The target is the pentacotripeptide-repeat region of a PRORP domain-containing protein from Malus baccata.

Target sequence: MLRKDFRPECSTTDVLIQGLCDASRALEALNIMRGATIDFGFRSTEKSYENLIRGLCEDEKLEEVLKLQAKMVGKRFKPNSEVYNAFISGYMKQGNKEVAERLKIEMLDA

Starting nanobody, numbered sequentially along the chain: QVQLVESGGGLVQAGGSLRLSCAASGRDFSNYSMGWFRQAQGKEREFVATIIAITGATYYTNSVKGRFTISRDDATNTVYLQMNSLKPEDTAIYYCAAAKLLFLVNLVSDDYYNYWGQGTQVTVSS

The predicted pose of the binder on its target:
């Protein structure tokens, strides 16, 4: 639950995000990060974004991951093999093997 | 090889609308993510919009979100950019581009697009 009067420190928010993602509660972690960013100017770390991408993909929330990508563009986030593999696994779980195979090729060509 | 030809540019008053078209030659058009970029005089080329291959997901730079719409017609191998509520700041040469990539972070960078059109001028007068 997000409180508008909170001013959480960056490291505290990162630990909460990781814990929620590890517990298959990635959507809650995303909402907390959004609230902290909007209400307090919190700047998420690259690690928090990686945890959110992984967790949302594992929780089969690919639509939310795509929206998160739009916010990450300005941070010059460089996707690594773990991020690609999270997306690949997510699309495979949806049964979209074509997108998953295209992402495998894209990762190898990068 | 993919060849891209833009059309639909021109002069329009602020608040007006234009629709840009990008005709693609070649087969397997549906396998390409398509992007629109623009370059104002004296500025670097910047991302405007992309429509991702296969999924059809769309993404826009913030300054055009809500005003511009990218779409594609695989039957005619054509990509469109509908530009509404045009502002003088939208004045630029608009370029259509194509890539076989699906990851959004790559698709907002012109470095990853392999095929480019020659551009069409859009001028918005105040």
């Amino acid at each position: 639950m997000l409180r508008k009067d909170f001013r959480p420190e960056c490291s505290t928010t990162d630990v909460l995000i990781q814990g929620l993602c590890d517990a298959s509660r990635a959507l809650e972690a995303l909402n907390i990060m959004r609230g902290a960013t909007i209400d307090f100017g919190f700047r998420s770390t690259e690690k928090s974004y990686e945890n959110l991408i992984r967790g949302l993909c594992e929780d089969e929330k690919l639509e939310e991951v795509l929206k998160l990508q739009a916010k990450m563009v300005g941070k010059r986030f460089k996707p690594n093999s773990e991020v690609y593999n999270a997306f690949i696994s997510g699309y495979m779980k949806q049964g979209n093997k074509e997108v998953a195979e295209r992402l495998k090729i894209e990762m190898l060509d990068a | 090889q993919v060849q891209l030809v833009e059309s639909g540019g021109g002069l329009v008053q602020a608040g007006g609308s234009l629709r840009l078209s990008c005709a693609a030659s070649g087969r397997d058009f549906s396998n390409y993510s398509m992007g629109w970029f623009r370059q104002a005089q004296g500025k670097e080329r910047e991302f405007v919009a992309t429509i991702i291959a296969i999924t059809g997901a769309t993404y826009y730079t913030n300054s055009v979100k809500g005003r511009f719409t990218i779409s594609r017609d695989d039957a005619t191998n054509t990509v469109y950019l509908q530009m509404n509520s045009l502002k003088p700041e939208d004045t630029a040469i608009y370029y259509c581009a194509a890539a076989k990539l699906l990851f959004l972070v790559n698709l907002v960078s012109d470095d990853y697009y392999n095929y480019w059109g020659q551009g069409t001028q859009v001028t918005v007068s105040s």

Nothing here is measured in a lab: all structures and binding effects are computational predictions.

## Four changes in CDR3

How does L102I + F103D + L104F + V108I compare with the starting nanobody, which has no reliable pose and so no contacts to assign?

It is predicted to bind less well. The variant has no dependable placement either, so contacts cannot explain the decline. The starting sequence remains the working design.

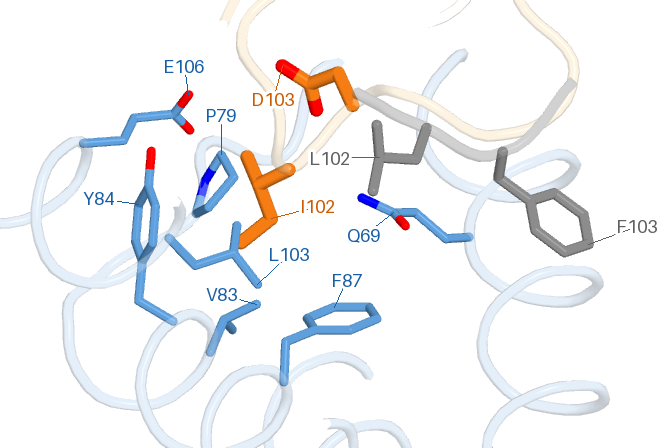
L102I and F103D near target Tyr84 and Phe87, with the designs superimposed, old side chains gray, new ones orange and target residues blue. Dashes in these pictures mark polar contacts in a single prediction; only those that persist from model to model count as bonds in the text.

## Prolines in two loops

Should we expect I54R + Y59P + L101V + F103P, all at positions with no established contacts, to boost binding?

No, expect a decline. The pose stays uncertain. Proline restricts the backbone and removes a hydrogen-bond donor, so adding two may distort the loops, but that is a guess.

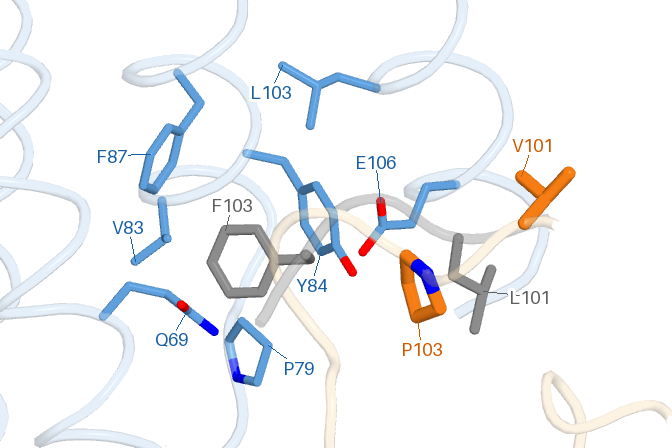
F103P and L101V with target Tyr84, Phe87 and Glu106.

## An arginine and three nonpolar swaps

Is weaker binding predicted for Y59F + L101R + F103L + L104M, again starting without known contacts?

No, better binding is predicted, and this becomes the working design. A credible pose emerges, with binder Leu103 against the target's Pro79, Tyr84 and Phe87, and Arg101 in a salt bridge with target Glu106. The binder's Phe59 rests on Leu66 and its Met104 on Gln69. Nonpolar packing beside a charge pair plausibly anchors the nanobody, though no single substitution can take the credit.

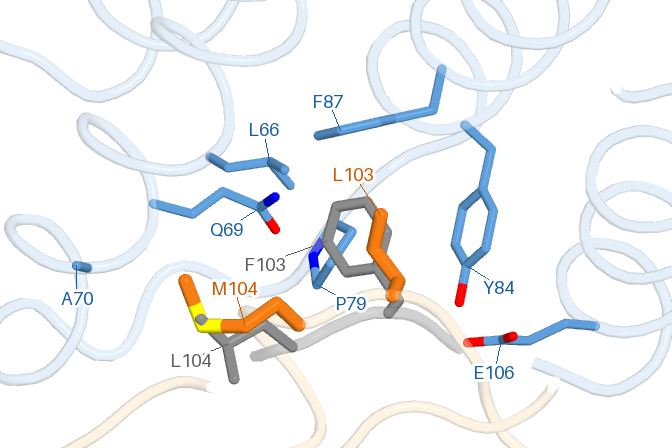
F103L and L104M with target Gln69, Pro79, Tyr84 and Phe87.

## An acid in CDR1, with CDR3 changes

Binder Asn31 makes a backbone hydrogen bond to target Arg102, while Leu102 packs on Val99 and Arg102 and has a backbone bond to Glu106. The binder's Val108 touches Val73, and its Tyr112 grazes Lys78. How does predicted binding compare after N31D + L102I + V108A + Y112H?

It is predicted to be comparable, so the working design stays. Asp31 forms a salt bridge with target Arg102, and Ile102 keeps the backbone bond while packing on target Arg102 and Leu103. Ala108 and His112 make no lasting contact, but binder Thr55 picks up Val99 and Val105 picks up Phe77. Gains and losses may cancel.

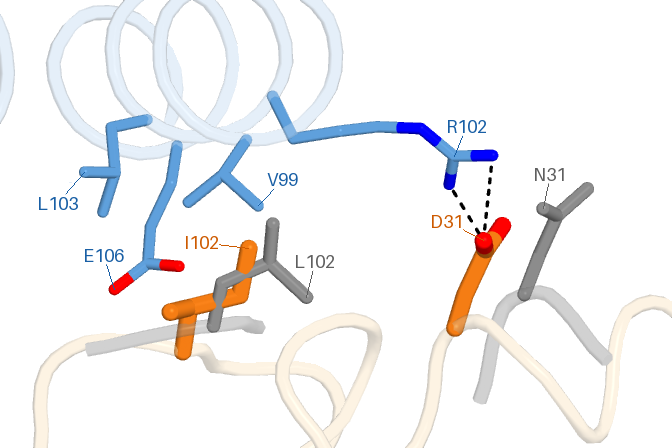
L102I and N31D with target Val99, Arg102 and Glu106.

## More bulk and new charges

Does I54K + L103Y + V105L + Y112D help, hurt or do neither? Binder Ile54 lies against target Glu98, Val99 and Arg102, and binder Leu103 against Pro79, Tyr84 and Phe87. Val105 contacts the target's Gln69, Met72 and Pro79, while Tyr112 brushes Lys78.

It is predicted to hurt badly, and no reliable pose survives. Tyrosine may be too large for the site that leucine fills, and Lys54 could repel target Arg102, but these effects cannot be separated.

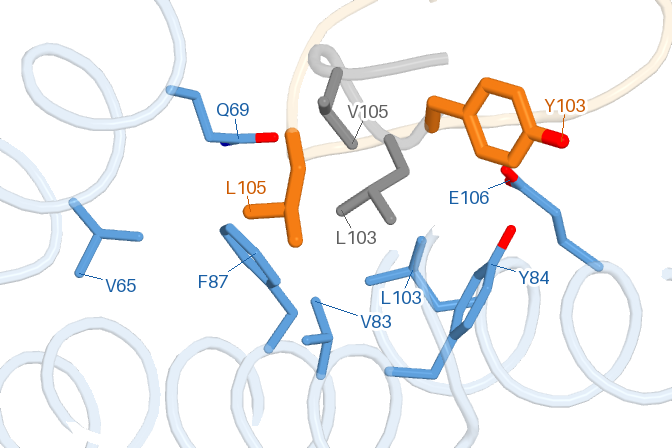
L103Y and V105L with target Gln69, Tyr84 and Phe87, the two designs superimposed.

## Polar side chains at 101 and 105

Would we regret ordering N31H + R101N + V105T + V108I? Binder Asn31 bonds to target Arg102 through the backbone, Arg101 pairs with Glu106, Val105 meets Gln69, Met72 and Pro79, and Val108 touches Val73.

Probably, since predicted binding gets worse. The placement becomes uncertain. Asparagine cannot reproduce arginine's salt bridge, and threonine puts a hydroxyl into a partly nonpolar contact, so either might contribute.

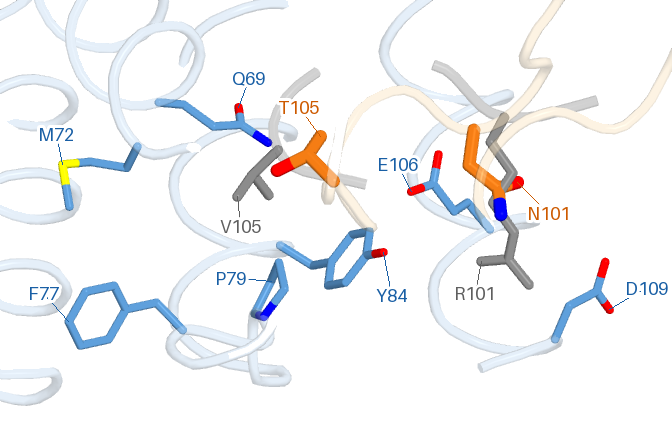
V105T and R101N with target Gln69, Met72, Pro79 and Glu106.

## Two aspartates, an arginine and a ring

How does N31D + I54F + F59R + L102D affect the binder? Its Asn31, Ile54 and Leu102 all contact target Arg102, the latter two also touch Val99, and its Phe59 sits on Leu66.

It is predicted to fall far below the working design, and it has no trustworthy pose. N31D appeared earlier in a neutral variant, which shifts suspicion to the others. Charges at 59 and 102 replace nonpolar contacts and would be costly to bury.

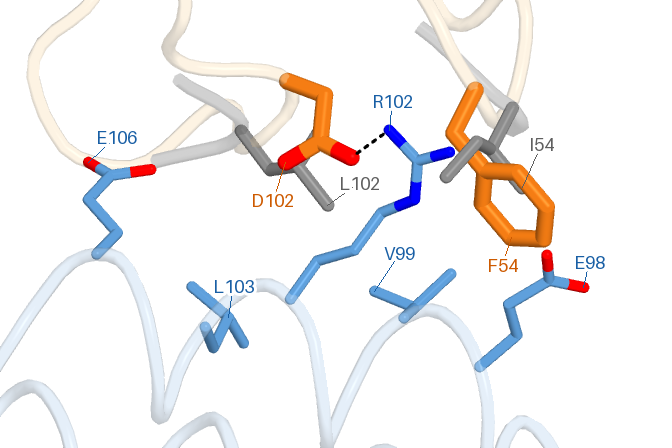
L102D and I54F with target Glu98, Val99 and Arg102.

## Reshaping CDR2 and CDR3

Should we expect a boost from I54L + T55S + V105P + V108D? Binder Ile54 packs against Glu98, Val99 and Arg102, and Thr55 skims Tyr91 and Val99. Val105 contacts target Gln69, Met72 and Pro79, and Val108 touches Val73.

Yes, a large boost is expected, and this is the new working design. The nanobody shifts, bringing Leu54 and Ser55 onto target Leu66, Pro105 against Lys78, and Asp108 into a salt bridge with Arg76. Binder Ile52 gains Ala70, and Phe59 gains Val73 and Gly74.

Binder Leu102 gives up Val99, and Asn106 loses hydrogen bonds to Tyr84 and Glu106. The broader CDR2 packing and new charge pair appear to outweigh those losses.

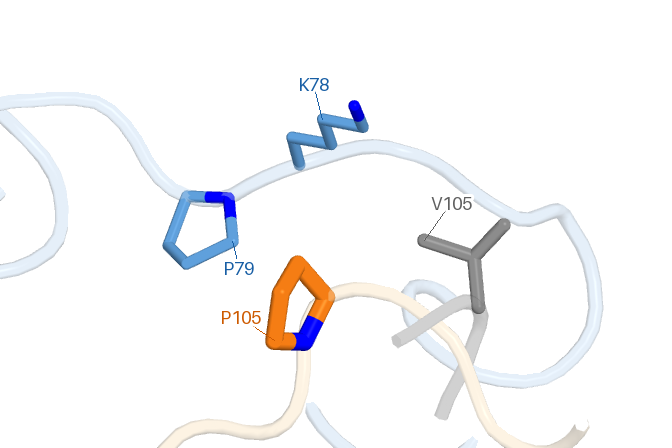
V105P with target Lys78 and Pro79, the two designs superimposed.

## Three reversions and an asparagine

Is weaker binding expected from L54I + S55T + F59Y + R101N? Binder Leu54 and Ser55 touch Leu66, Phe59 covers Ala70, Val73 and Gly74, and Arg101 bonds to Tyr84 and pairs with Glu106.

Yes, much weaker binding is predicted. Ile54 moves to the target's Phe87, Tyr91 and Leu103, Thr55 touches Leu66 and Gln69, and Tyr59 keeps only Val73. Asn101 still touches Glu106, but that salt bridge disappears, as does binder Asp108's with Arg76. Losing both while CDR2 rearranges could explain the drop.

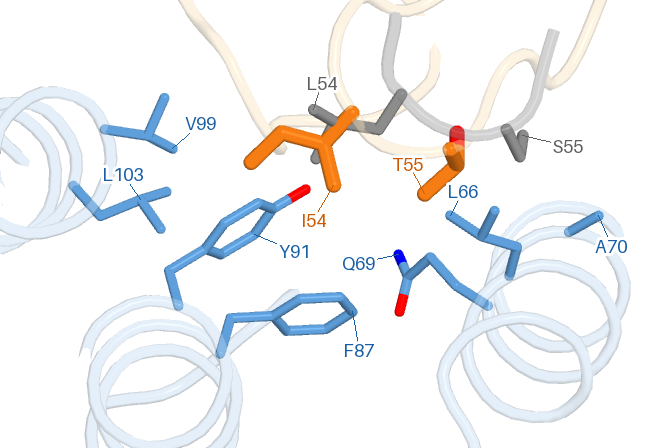
L54I and S55T with target Leu66, Gln69, Phe87 and Tyr91.

## Changes across all three loops

How does the binder compare following D28K + S55Y + F59S + L102D? Its Asp28 sits near the like-charged Glu98, Ser55 touches Leu66, and Phe59 covers Ala70, Val73 and Gly74. Its Leu102 packs on target Arg102 and Leu103, with a backbone bond to Glu106.

It is predicted to bind far worse, with no dependable pose. Any relief of charge repulsion from Lys28 is probably swamped by stripping nonpolar side chains from 59 and 102.

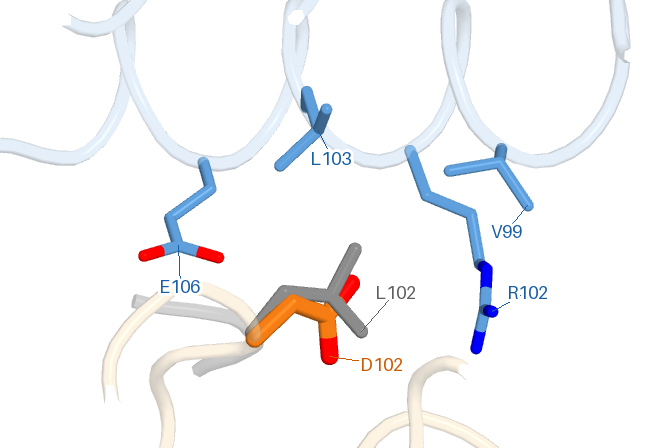
L102D with target Val99, Arg102, Leu103 and Glu106.

## Glutamate at 107

Binder Leu107 packs against target Val73, close to the positively charged Arg76. Is L107E helpful, harmful or neutral?

It is very harmful in the prediction. Glu107 only grazes Gly74 and Arg76. Binder Ile52 also loses Ala70, Lys100 its backbone bond to Arg102, and Arg101 its salt bridge. As the only substitution, it suggests that nonpolar contact with Val73 steadies the wider interface.

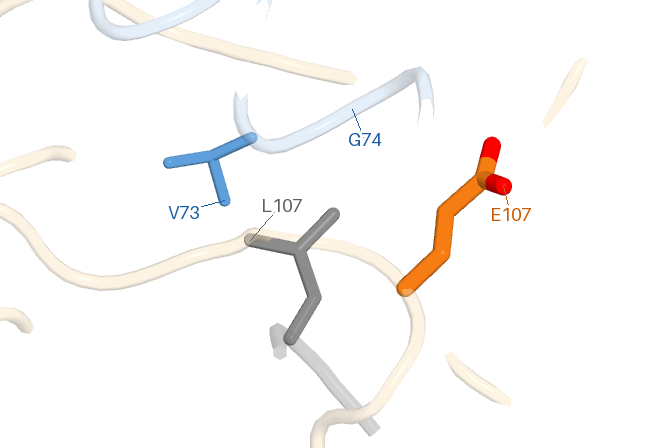
L107E with target Val73 and Gly74.

## Isoleucine at 54

Is L54I, which changes only the branching of a binder side chain resting on target Leu66, an order we would regret?

Very likely, as predicted binding gets much worse. Ile54 contacts target Tyr91 and Leu103 instead, while binder Ile52 loses Ala70 and Phe59 loses Val73 and Gly74. Branching next to the backbone seems to unseat CDR2 in this pose. This also hints that I54L contributed to the earlier gain.

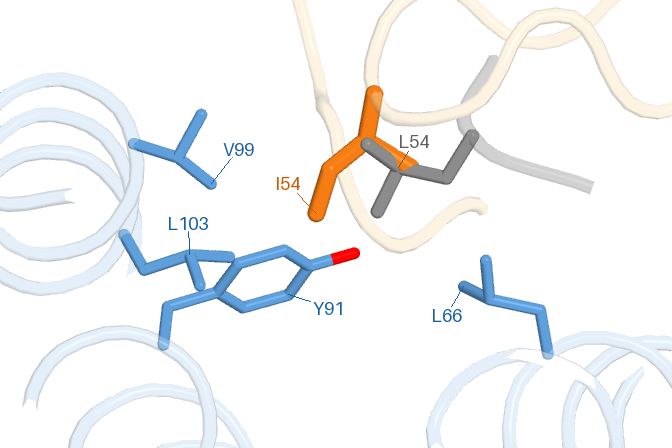
L54I with target Leu66, Tyr91 and Leu103.

## Moving an arginine between loops

How does I52M + S55R + R101S + L103I measure up? Binder Ile52 touches Ala70, Ser55 touches Leu66, and Arg101 engages Tyr84 and Glu106. Binder Leu103 nestles among target Gln69, Pro79, Tyr84, Phe87 and Leu103, with a backbone bond to Glu106.

It is expected to underperform the working design by a wide margin. Ile103 keeps those contacts and adds a backbone bond to Gln69, and Met52 moves to Val73. Ser101 hydrogen-bonds to Glu106 but offers no charge, while Arg55 lies against Leu66 and the like-charged Lys67. Poorer electrostatics may be responsible.

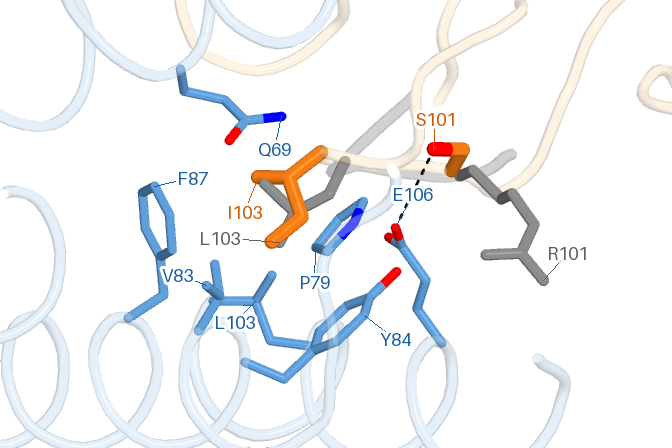
L103I and R101S with target Tyr84, Phe87 and Glu106.

## Two isoleucines, a glycine and a tyrosine

Should A57G + F59Y + L103I + L107I be expected to boost binding? Binder Ala57 brushes Ala70, Phe59 covers Ala70, Val73 and Gly74, Leu103 fills the site around Tyr84 and Phe87, and Leu107 touches Val73.

No, expect a steep decline. Tyr59 hydrogen-bonds to the backbone of target Ala70, but Gly57 and Ile52 lose contact with that residue. Ile103 loses Gln69, and Ile107 hardly reaches Val73. One added bond apparently cannot repay looser packing in several places.

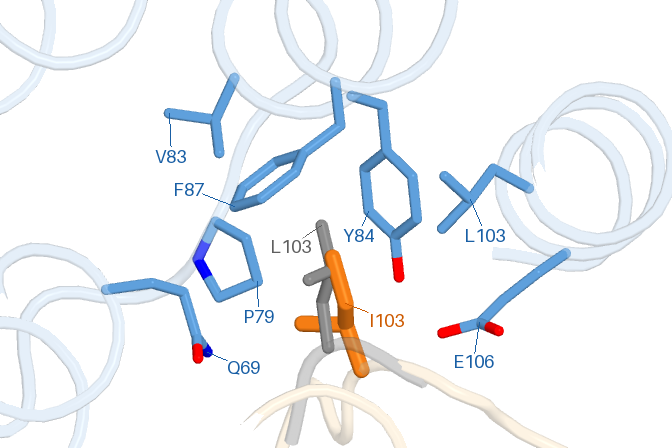
L103I with target Gln69, Pro79, Tyr84 and Phe87.

## Glutamine at 55

Binder Ser55 sits against target Leu66. Is the S55Q variant expected to bind less well?

Yes, far weaker binding is predicted. Gln55 keeps Leu66 and reaches Glu63, bonding to its backbone, but the pose shifts. Binder Leu54 gains Val99, while Ile52 loses Ala70 and Phe59 loses Val73 and Gly74. The longer side chain seems to displace CDR2, consistent with the declines in variants carrying threonine, tyrosine or arginine in place of this serine.

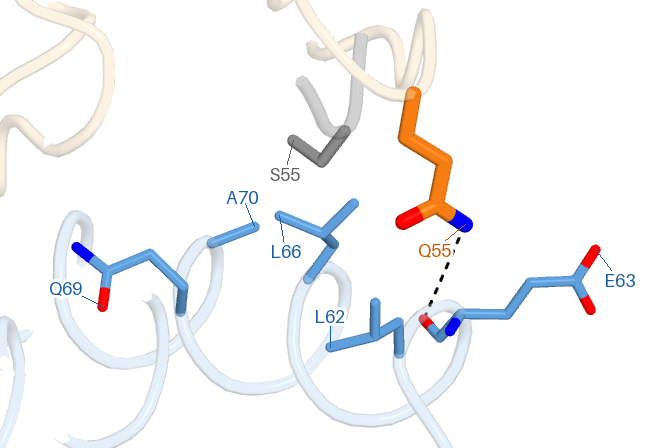
S55Q with target Glu63 and Leu66.

## Reversing the charge at 100

Binder Lys100 makes a backbone hydrogen bond to target Arg102. How does predicted binding compare following K100E?

It is predicted to be better, and the substitution is kept. Glu100 preserves the backbone bond, and binder Tyr32 now packs against Arg102. No new salt bridge appears, so the benefit may come from replacing a positive charge with a negative one near that arginine.

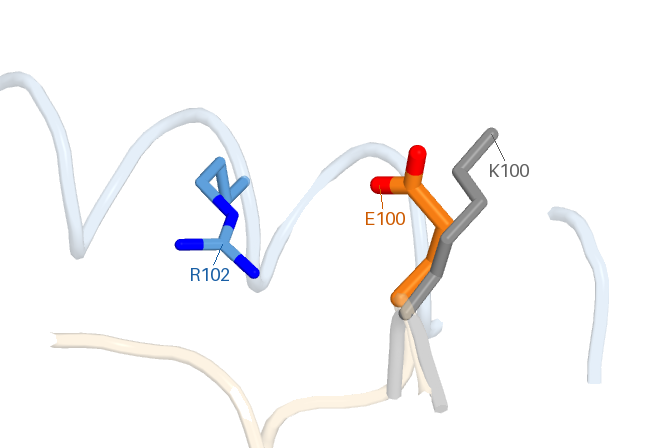
K100E with target Arg102.

## What this target wants

The best design overall carries I54L + T55S + Y59F + K100E + L101R + F103L + L104M + V105P + V108D. It has a confidently modelled interface and is predicted to bind far better than the start.

Final sequence: QVQLVESGGGLVQAGGSLRLSCAASGRDFSNYSMGWFRQAQGKEREFVATIIALSGATFYTNSVKGRFTISRDDATNTVYLQMNSLKPEDTAIYYCAAAERLLMPNLDSDDYYNYWGQGTQVTVSS

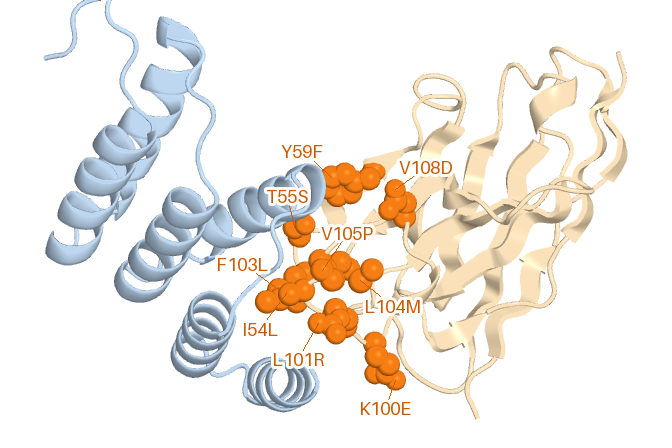
The whole final complex, with the target pale blue, the binder pale orange and side chains that differ from the start as orange spheres.

The predictions favor close nonpolar packing from two loops. In CDR2, that means Leu54 on the target's Leu66 and Tyr91, a small serine at 55, and Ile52 and Phe59 over Ala70 and Val73. In CDR3, it means leucine at 103 against target Pro79, Tyr84 and Phe87, a branched nonpolar residue at 102, and Leu107 on Val73. The backbones of binder residues 102 and 103 also bond to target Glu106.

Around this core, they favor complementary charges: Glu100 near target Arg102, Arg101 beside Tyr84 and Glu106, and Asp108 paired with Arg76, with Pro105 resting on Lys78.

The clearest things to avoid, each modelled alone, are isoleucine at 54, glutamine at 55 and glutamate at 107. Aspartate at 102 and replacements for Phe59, Arg101 or the binder's Leu103 also look unfavorable, though that evidence comes only from combined substitutions.